Interviewer: The target is a Nudix hydrolase domain-containing protein: MRAICSSCGRVHYENPKMVVGCLVEHDNKVLLCRRKIEPAYGLWTLPAGYLEVGESAADGASRETLEEACADVEIVSPFAQLDIPLIGQSYIIFRARLKTPNFSPGSESLECALFALDDIPFDSLAFSSIIVTLRMVFTPPCSPCLPHICSCHL

The starting design is a 94-residue minibinder: GDEEILEELKEMFKKGEHEEVLRILIRLFEKNRNNPEMKRKIKQMFKLLALVSLNMEDGGLSPKKLAKFREIMKNMDDSEAVEKLIEEMIAEFQ

In silico complex, binder last:
Amino acid sequence: MRAICSSCGRVHYENPKMVVGCLVEHDNKVLLCRRKIEPAYGLWTLPAGYLEVGESAADGASRETLEEACADVEIVSPFAQLDIPLIGQSYIIFRARLKTPNFSPGSESLECALFALDDIPFDSLAFSSIIVTLRMVFTPPCSPCLPHICSCHL
Amino acid sequence: GDEEILEELKEMFKKGEHEEVLRILIRLFEKNRNNPEMKRKIKQMFKLLALVSLNMEDGGLSPKKLAKFREIMKNMDDSEAVEKLIEEMIAEFQ
């Protein structure tokens, strides 16, 4: 959508927001953060947030992971893309590894924990995007293909 | 008609009026129980409402309604499960 500023005449674009984050893996477990802020206070999520101007998607995902879980990660590969055009959002989630087994809750997290895949608390996940992303973990990739990249267009 | 109402609901999603969208979808589902084509479209709108409502921007739905939407999201690929969850919402929230 485009808007013209009445005071200066410049065209203003309403572009979609990119949300970036990490599926952080360690010892066959995934790192989740329990939210300390609204909405979804006390529910679990992947470390993720809005991409900022001046950084790559992968760098933004690393930054959000460091902020939310105090975790230093190596970005391994893209994992999932989820498009939600109705609310103007696209999610890009990267597969990542802990460089060291150290993490702790950041200021927006009540706690952070590693979950075995069978223990992922699906009933307590914060957002639809995270629910969909974590369900993809149980879908094996095509062999010899790269990990499955899923686009959800609703 | 009812199809025009479904299109109008998309603007209400953008405005964050999720409680009213839910009420309208419930009424449409009840009205169209015997219309498989409309029922399929309404189920897709329930899935879309669940997708949009479980987001960082609050649309005014109660925690109990959001919990049901989490169940819909967990079962998105199972049309019978989604329909059962919709029936439970109708029974509980009418």

Where do they meet?

Designer: Binder helices 1 and 3 cover a hydrophobic patch formed by target Ile84, Leu86 and Ile87. A binder loop lies against target Phe127 and Ser128, while helix 4 and the following loop reach target Phe122, Asp123 and Arg135. All structures and outcomes here are computed, without experimental backing.

Interviewer: With the start as the reference, does D77E impair binding?

Designer: No, predicted binding is left about intact, and the reference stays. Binder Asp77, in a loop, forms a salt bridge with target Arg135. The longer glutamate keeps the charge but finds no lasting contact, so that particular bridge seems dispensable.

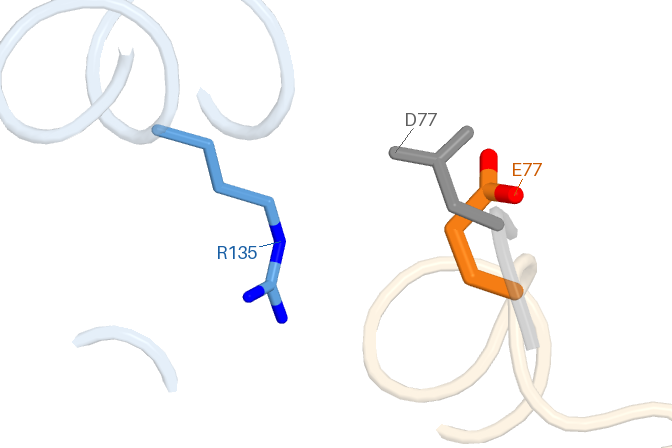
D77E beside target Arg135, with the old side chain gray, the new one orange and target residues blue. Only one of the repeated predictions is pictured each time, with dashes for its possible hydrogen bonds; the text follows the consensus of the predictions, so the two can differ.

Interviewer: If the binder carried D77A, would binding get stronger?

Designer: No, it is predicted to weaken sharply, with no reliable placement on the target. Since glutamate is tolerated, negative charge near target Arg135 may matter even without a steady bridge.

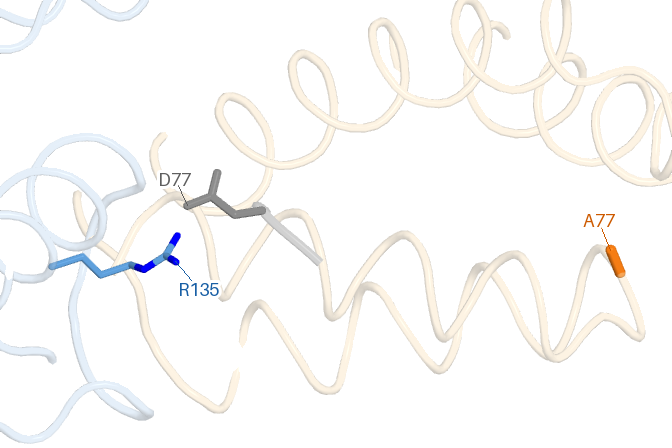
D77A overlaid on the reference pose, near target Arg135.

Interviewer: What is the impact of E71K?

Designer: Predicted binding strength increases greatly, making this the reference. In binder helix 4, Glu71 has no steady partner, whereas lysine rests against target Asp123. Replacing a like charge with an opposite one plausibly helps. Binder Val52 also gains contact with target Leu86, and binder Met76 with target Arg135.

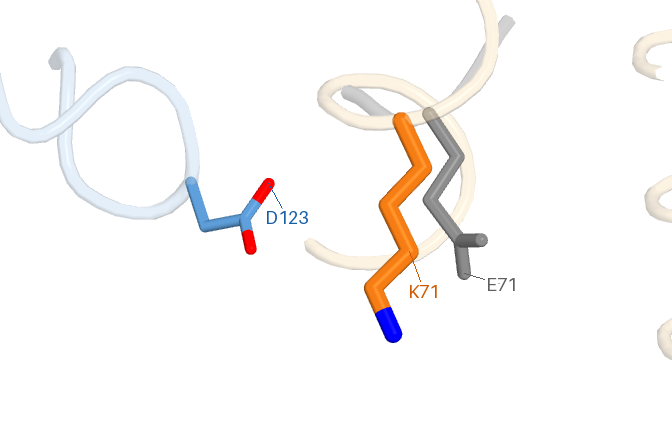
E71K beside target Asp123.

Interviewer: Would you expect E57Y+R70L to destabilise the complex?

Designer: Yes, heavy destabilisation is predicted. Binder loop residue Glu57 gives up a salt bridge to target Lys17 and a hydrogen bond to Tyr50. Tyrosine instead meets target Pro39, Ala40, Ala126 and Phe127, bonding to the Ala126 backbone. In helix 4, binder Arg70 hydrogen-bonds to the target's Leu125 backbone and touches Ile131; leucine lies against Asp123 instead. The binder shifts, and the new contacts apparently cannot repay the losses, though neither swap is isolated.

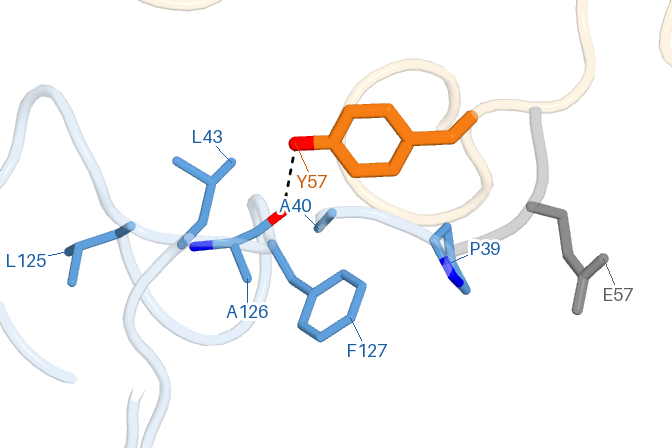
E57Y with the old binder overlaid on the new pose, near target Pro39, Ala40, Ala126 and Phe127.

Interviewer: Judge L51D+M56L: does binding drop?

Designer: Yes, predicted binding drops steeply, leaving no dependable pose. Binder Leu51, in helix 3, contacts target Ile84 and Leu154, while binder loop residue Met56 contacts target Val19, Tyr50 and Phe127. Burying aspartate among hydrophobic groups could be costly, but either swap may contribute.

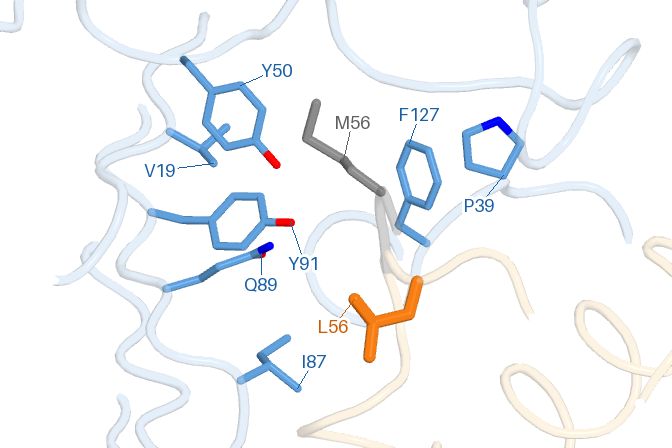
M56L overlaid on the reference pose, near target Val19, Tyr50 and Phe127.

Interviewer: Any binding benefit from V52M+R70K?

Designer: None. It's a large predicted liability, and the docking becomes uncertain. Binder Val52, in helix 3, fits against target Leu86 and Ile87, where methionine may be too long. Lysine may also miss binder Arg70's hydrogen bond. This trial cannot separate the two.

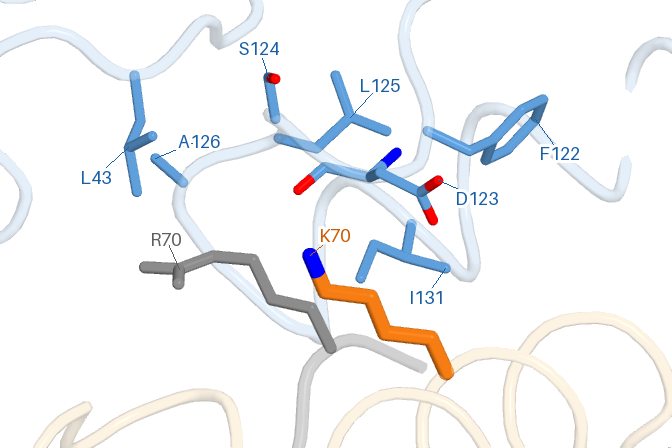
R70K near target Leu125 and Ile131.

Interviewer: Does L54V impair binding?

Designer: Yes, modelled binding is severely impaired, with no convincing complex. Binder loop residue Leu54 nestles against target Phe127 and Ser128, and its backbone hydrogen-bonds to Ser128. Valine, shorter and branched nearer the backbone, may disturb both packing and bonding.

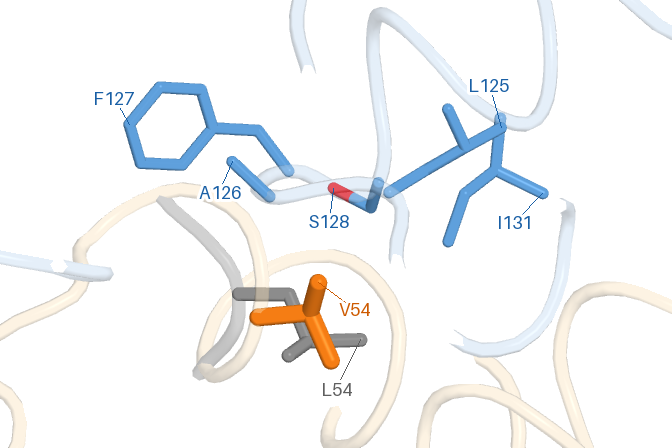
L54V overlaid on the reference pose, near target Phe127 and Ser128.

Interviewer: If the binder carried K14L, would it bind more strongly?

Designer: No, predicted binding weakens greatly, and its placement is unclear. Binder Lys14, in helix 1, leans on target Leu86. Leucine would seem to suit that neighbour, so the contacts don't explain this result.

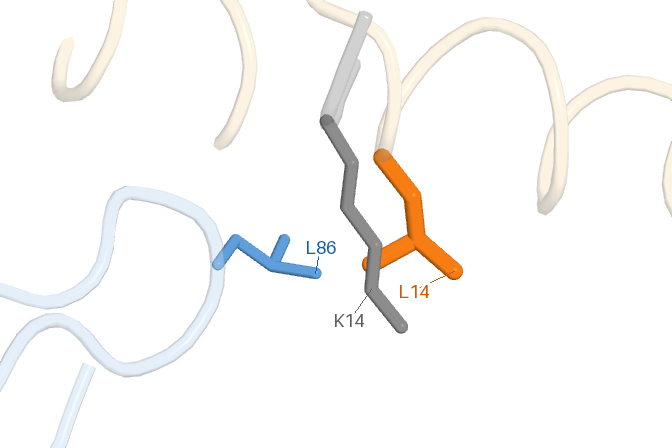
K14L overlaid on the reference pose, beside target Leu86.

Interviewer: Identify the impact of L51W+M76E.

Designer: Computed binding strength decreases sharply, without a trustworthy pose. Tryptophan may overfill binder Leu51's space beside target Ile84. Binder loop residue Met76 touches target Arg135, where glutamate looks reasonable, but its own effect is unknown.

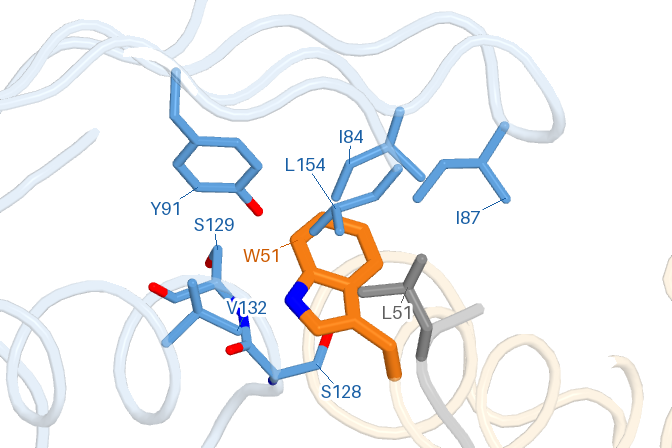
L51W overlaid on the reference pose, near target Ile84, Ser128 and Leu154.

Interviewer: Would you expect M73Q to destabilise the complex?

Designer: Yes, severely: the prediction finds no settled arrangement. Binder Met73, in helix 4, packs against target Ser128 and Ile131. Glutamine is similar in size, but its polar amide probably suits that spot poorly.

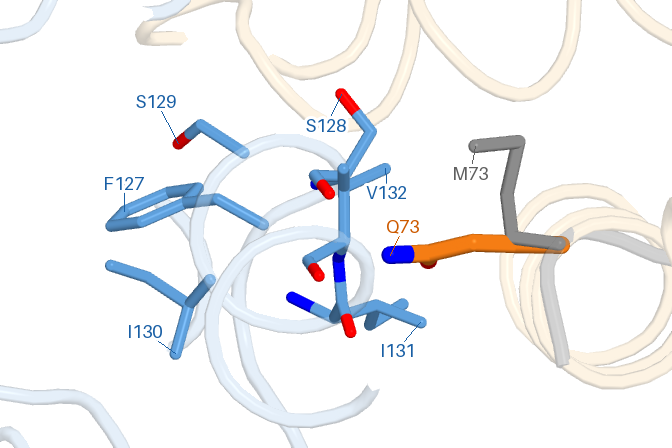
M73Q overlaid on the reference pose, near target Ser128 and Ile131.

Interviewer: Judge V52M alone: does binding drop?

Designer: Yes, predicted binding plunges, again without reliable docking. This swap is therefore harmful even with binder Arg70 intact. Target Leu86 and Ile87 seem to prefer compact valine to a longer hydrophobic chain.

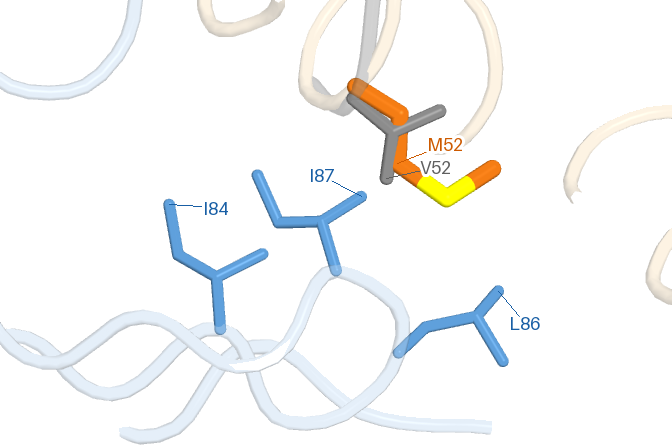
V52M near target Ile84, Leu86 and Ile87.

Interviewer: Any benefit from R70V?

Designer: None. It's a major predicted liability, leaving the pose in doubt. Valine's side chain cannot hydrogen-bond to the target's Leu125 backbone and may fall short of Ile131, suggesting that arginine's reach and polar tip matter.

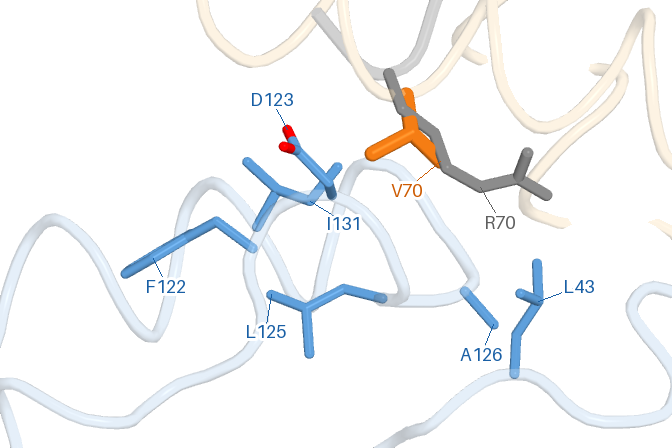
R70V near target Leu125 and Ile131.

Interviewer: Does K71N impair binding?

Designer: Yes, predicted binding is impaired. Asparagine only grazes target Asp123, which binder Lys71 packs against. Binder Lys74 gains a salt bridge to that aspartate, while binder Leu51 loses target Leu154. Of the residues tried at position 71, the long, positive one seems the best match.

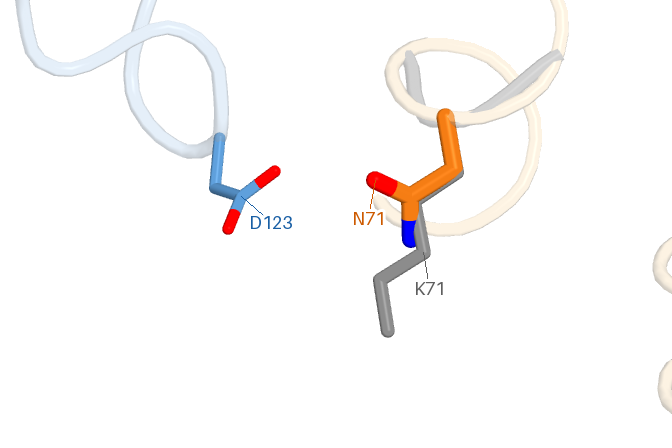
K71N beside target Asp123.

Interviewer: If the binder carried L51Y, would binding strengthen?

Designer: No, it is expected to weaken greatly, and no credible pose emerges. Besides its hydrophobic packing, binder Leu51 makes a backbone hydrogen bond to target Ser128. A bulky ring might push that backbone out of position.

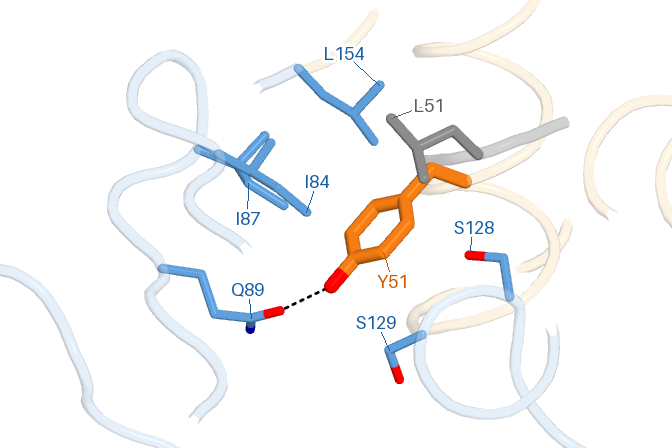
L51Y near target Ile84, Ser128 and Leu154.

Interviewer: What impact does A50R+M56A have?

Designer: Predicted binding strength decreases steeply, with the placement unresolved. Binder Ala50, in helix 3, just brushes target Ser128, where arginine might crowd. Alanine at binder position 56 removes most of the chain that meets target Val19, Tyr50 and Phe127. Either could be responsible.

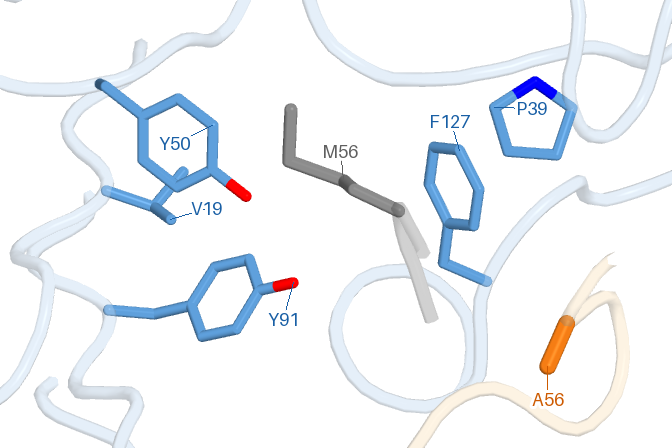
M56A overlaid on the reference pose, near target Val19, Tyr50 and Phe127.

Interviewer: Would you expect M56E+K74L to destabilise the complex?

Designer: Yes, it is predicted to be less stable. Binder Glu56 keeps target Phe127 but loses Val19 and Tyr50. In helix 4, binder Leu74 touches target Phe122, as lysine does. Among other shifts, binder Met76 loses target Arg135. Poorer packing at position 56 is a plausible cause, though not isolated.

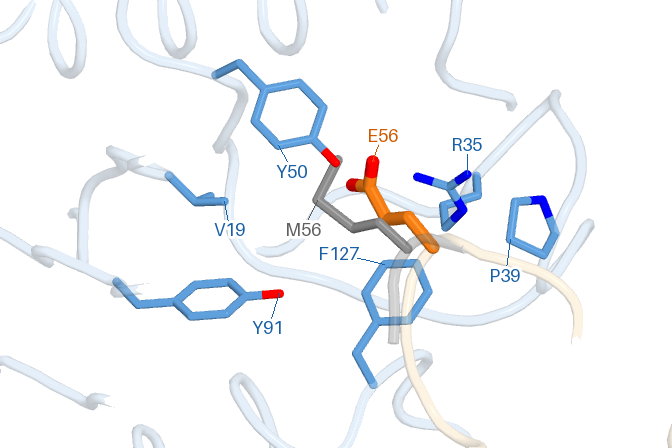
M56E near target Val19, Tyr50 and Phe127.

Interviewer: Judge F13M+K74V: does binding drop?

Designer: No, predicted binding climbs, and this becomes the reference. Binder Met13, in helix 1, keeps phenylalanine's contact with target Leu86, and binder Val74 keeps lysine's with target Phe122. Binder Met76 loses target Arg135. Flexible methionine or nonpolar valine may fit better, but the contacts don't reveal why the pair helps.

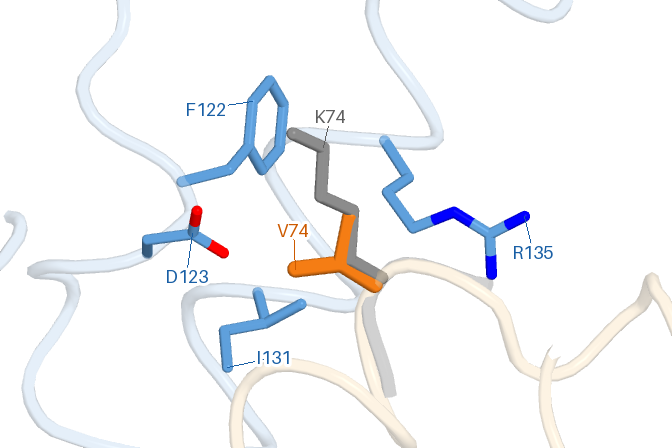
K74V near target Phe122, Asp123, Ile131 and Arg135.

Interviewer: Which design ranks highest overall?

Designer: F13M+E71K+K74V, with a confidently modelled interface and far better predicted binding than the start: GDEEILEELKEMMKKGEHEEVLRILIRLFEKNRNNPEMKRKIKQMFKLLALVSLNMEDGGLSPKKLAKFRKIMVNMDDSEAVEKLIEEMIAEFQ

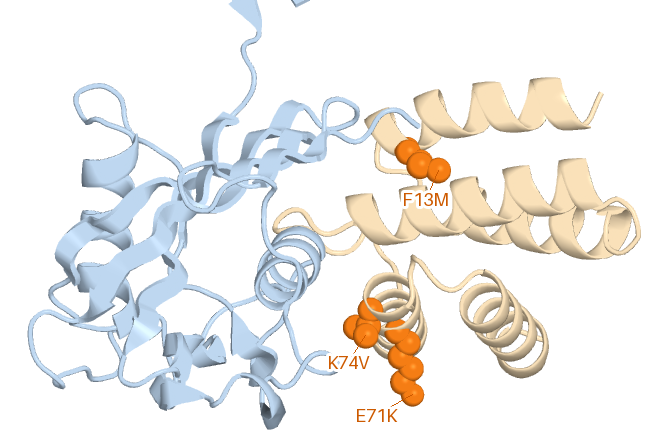
The final complex, with the target pale blue, the binder pale orange and the F13M+E71K+K74V side chains as orange spheres.

Interviewer: What does this target want from a binder?

Designer: The predictions favor closely fitted hydrophobic side chains. Binder Leu48, Leu51 and Val52 cover the target's Ile84, Leu86 and Ile87 patch, flanked by binder Met13 and Lys14. Binder Leu54, Met56 and Met73 pack around target Phe127, Ser128 and Ile131, with backbone hydrogen bonds from positions 51 and 54 to Ser128. Binder Val74, against target Phe122, is favored together with Met13.

Around that core, they favor binder Arg70 reaching the target's Leu125 backbone, positive Lys71 beside target Asp123, and an acidic residue at 77 near target Arg135.

They disfavor tyrosine at binder position 51, methionine at 52, valine at 54 or 70, glutamine at 73, leucine at 14 and alanine at 77. Aspartate or tryptophan at 51 and replacements for Met56 also look risky, though that evidence comes only from paired swaps.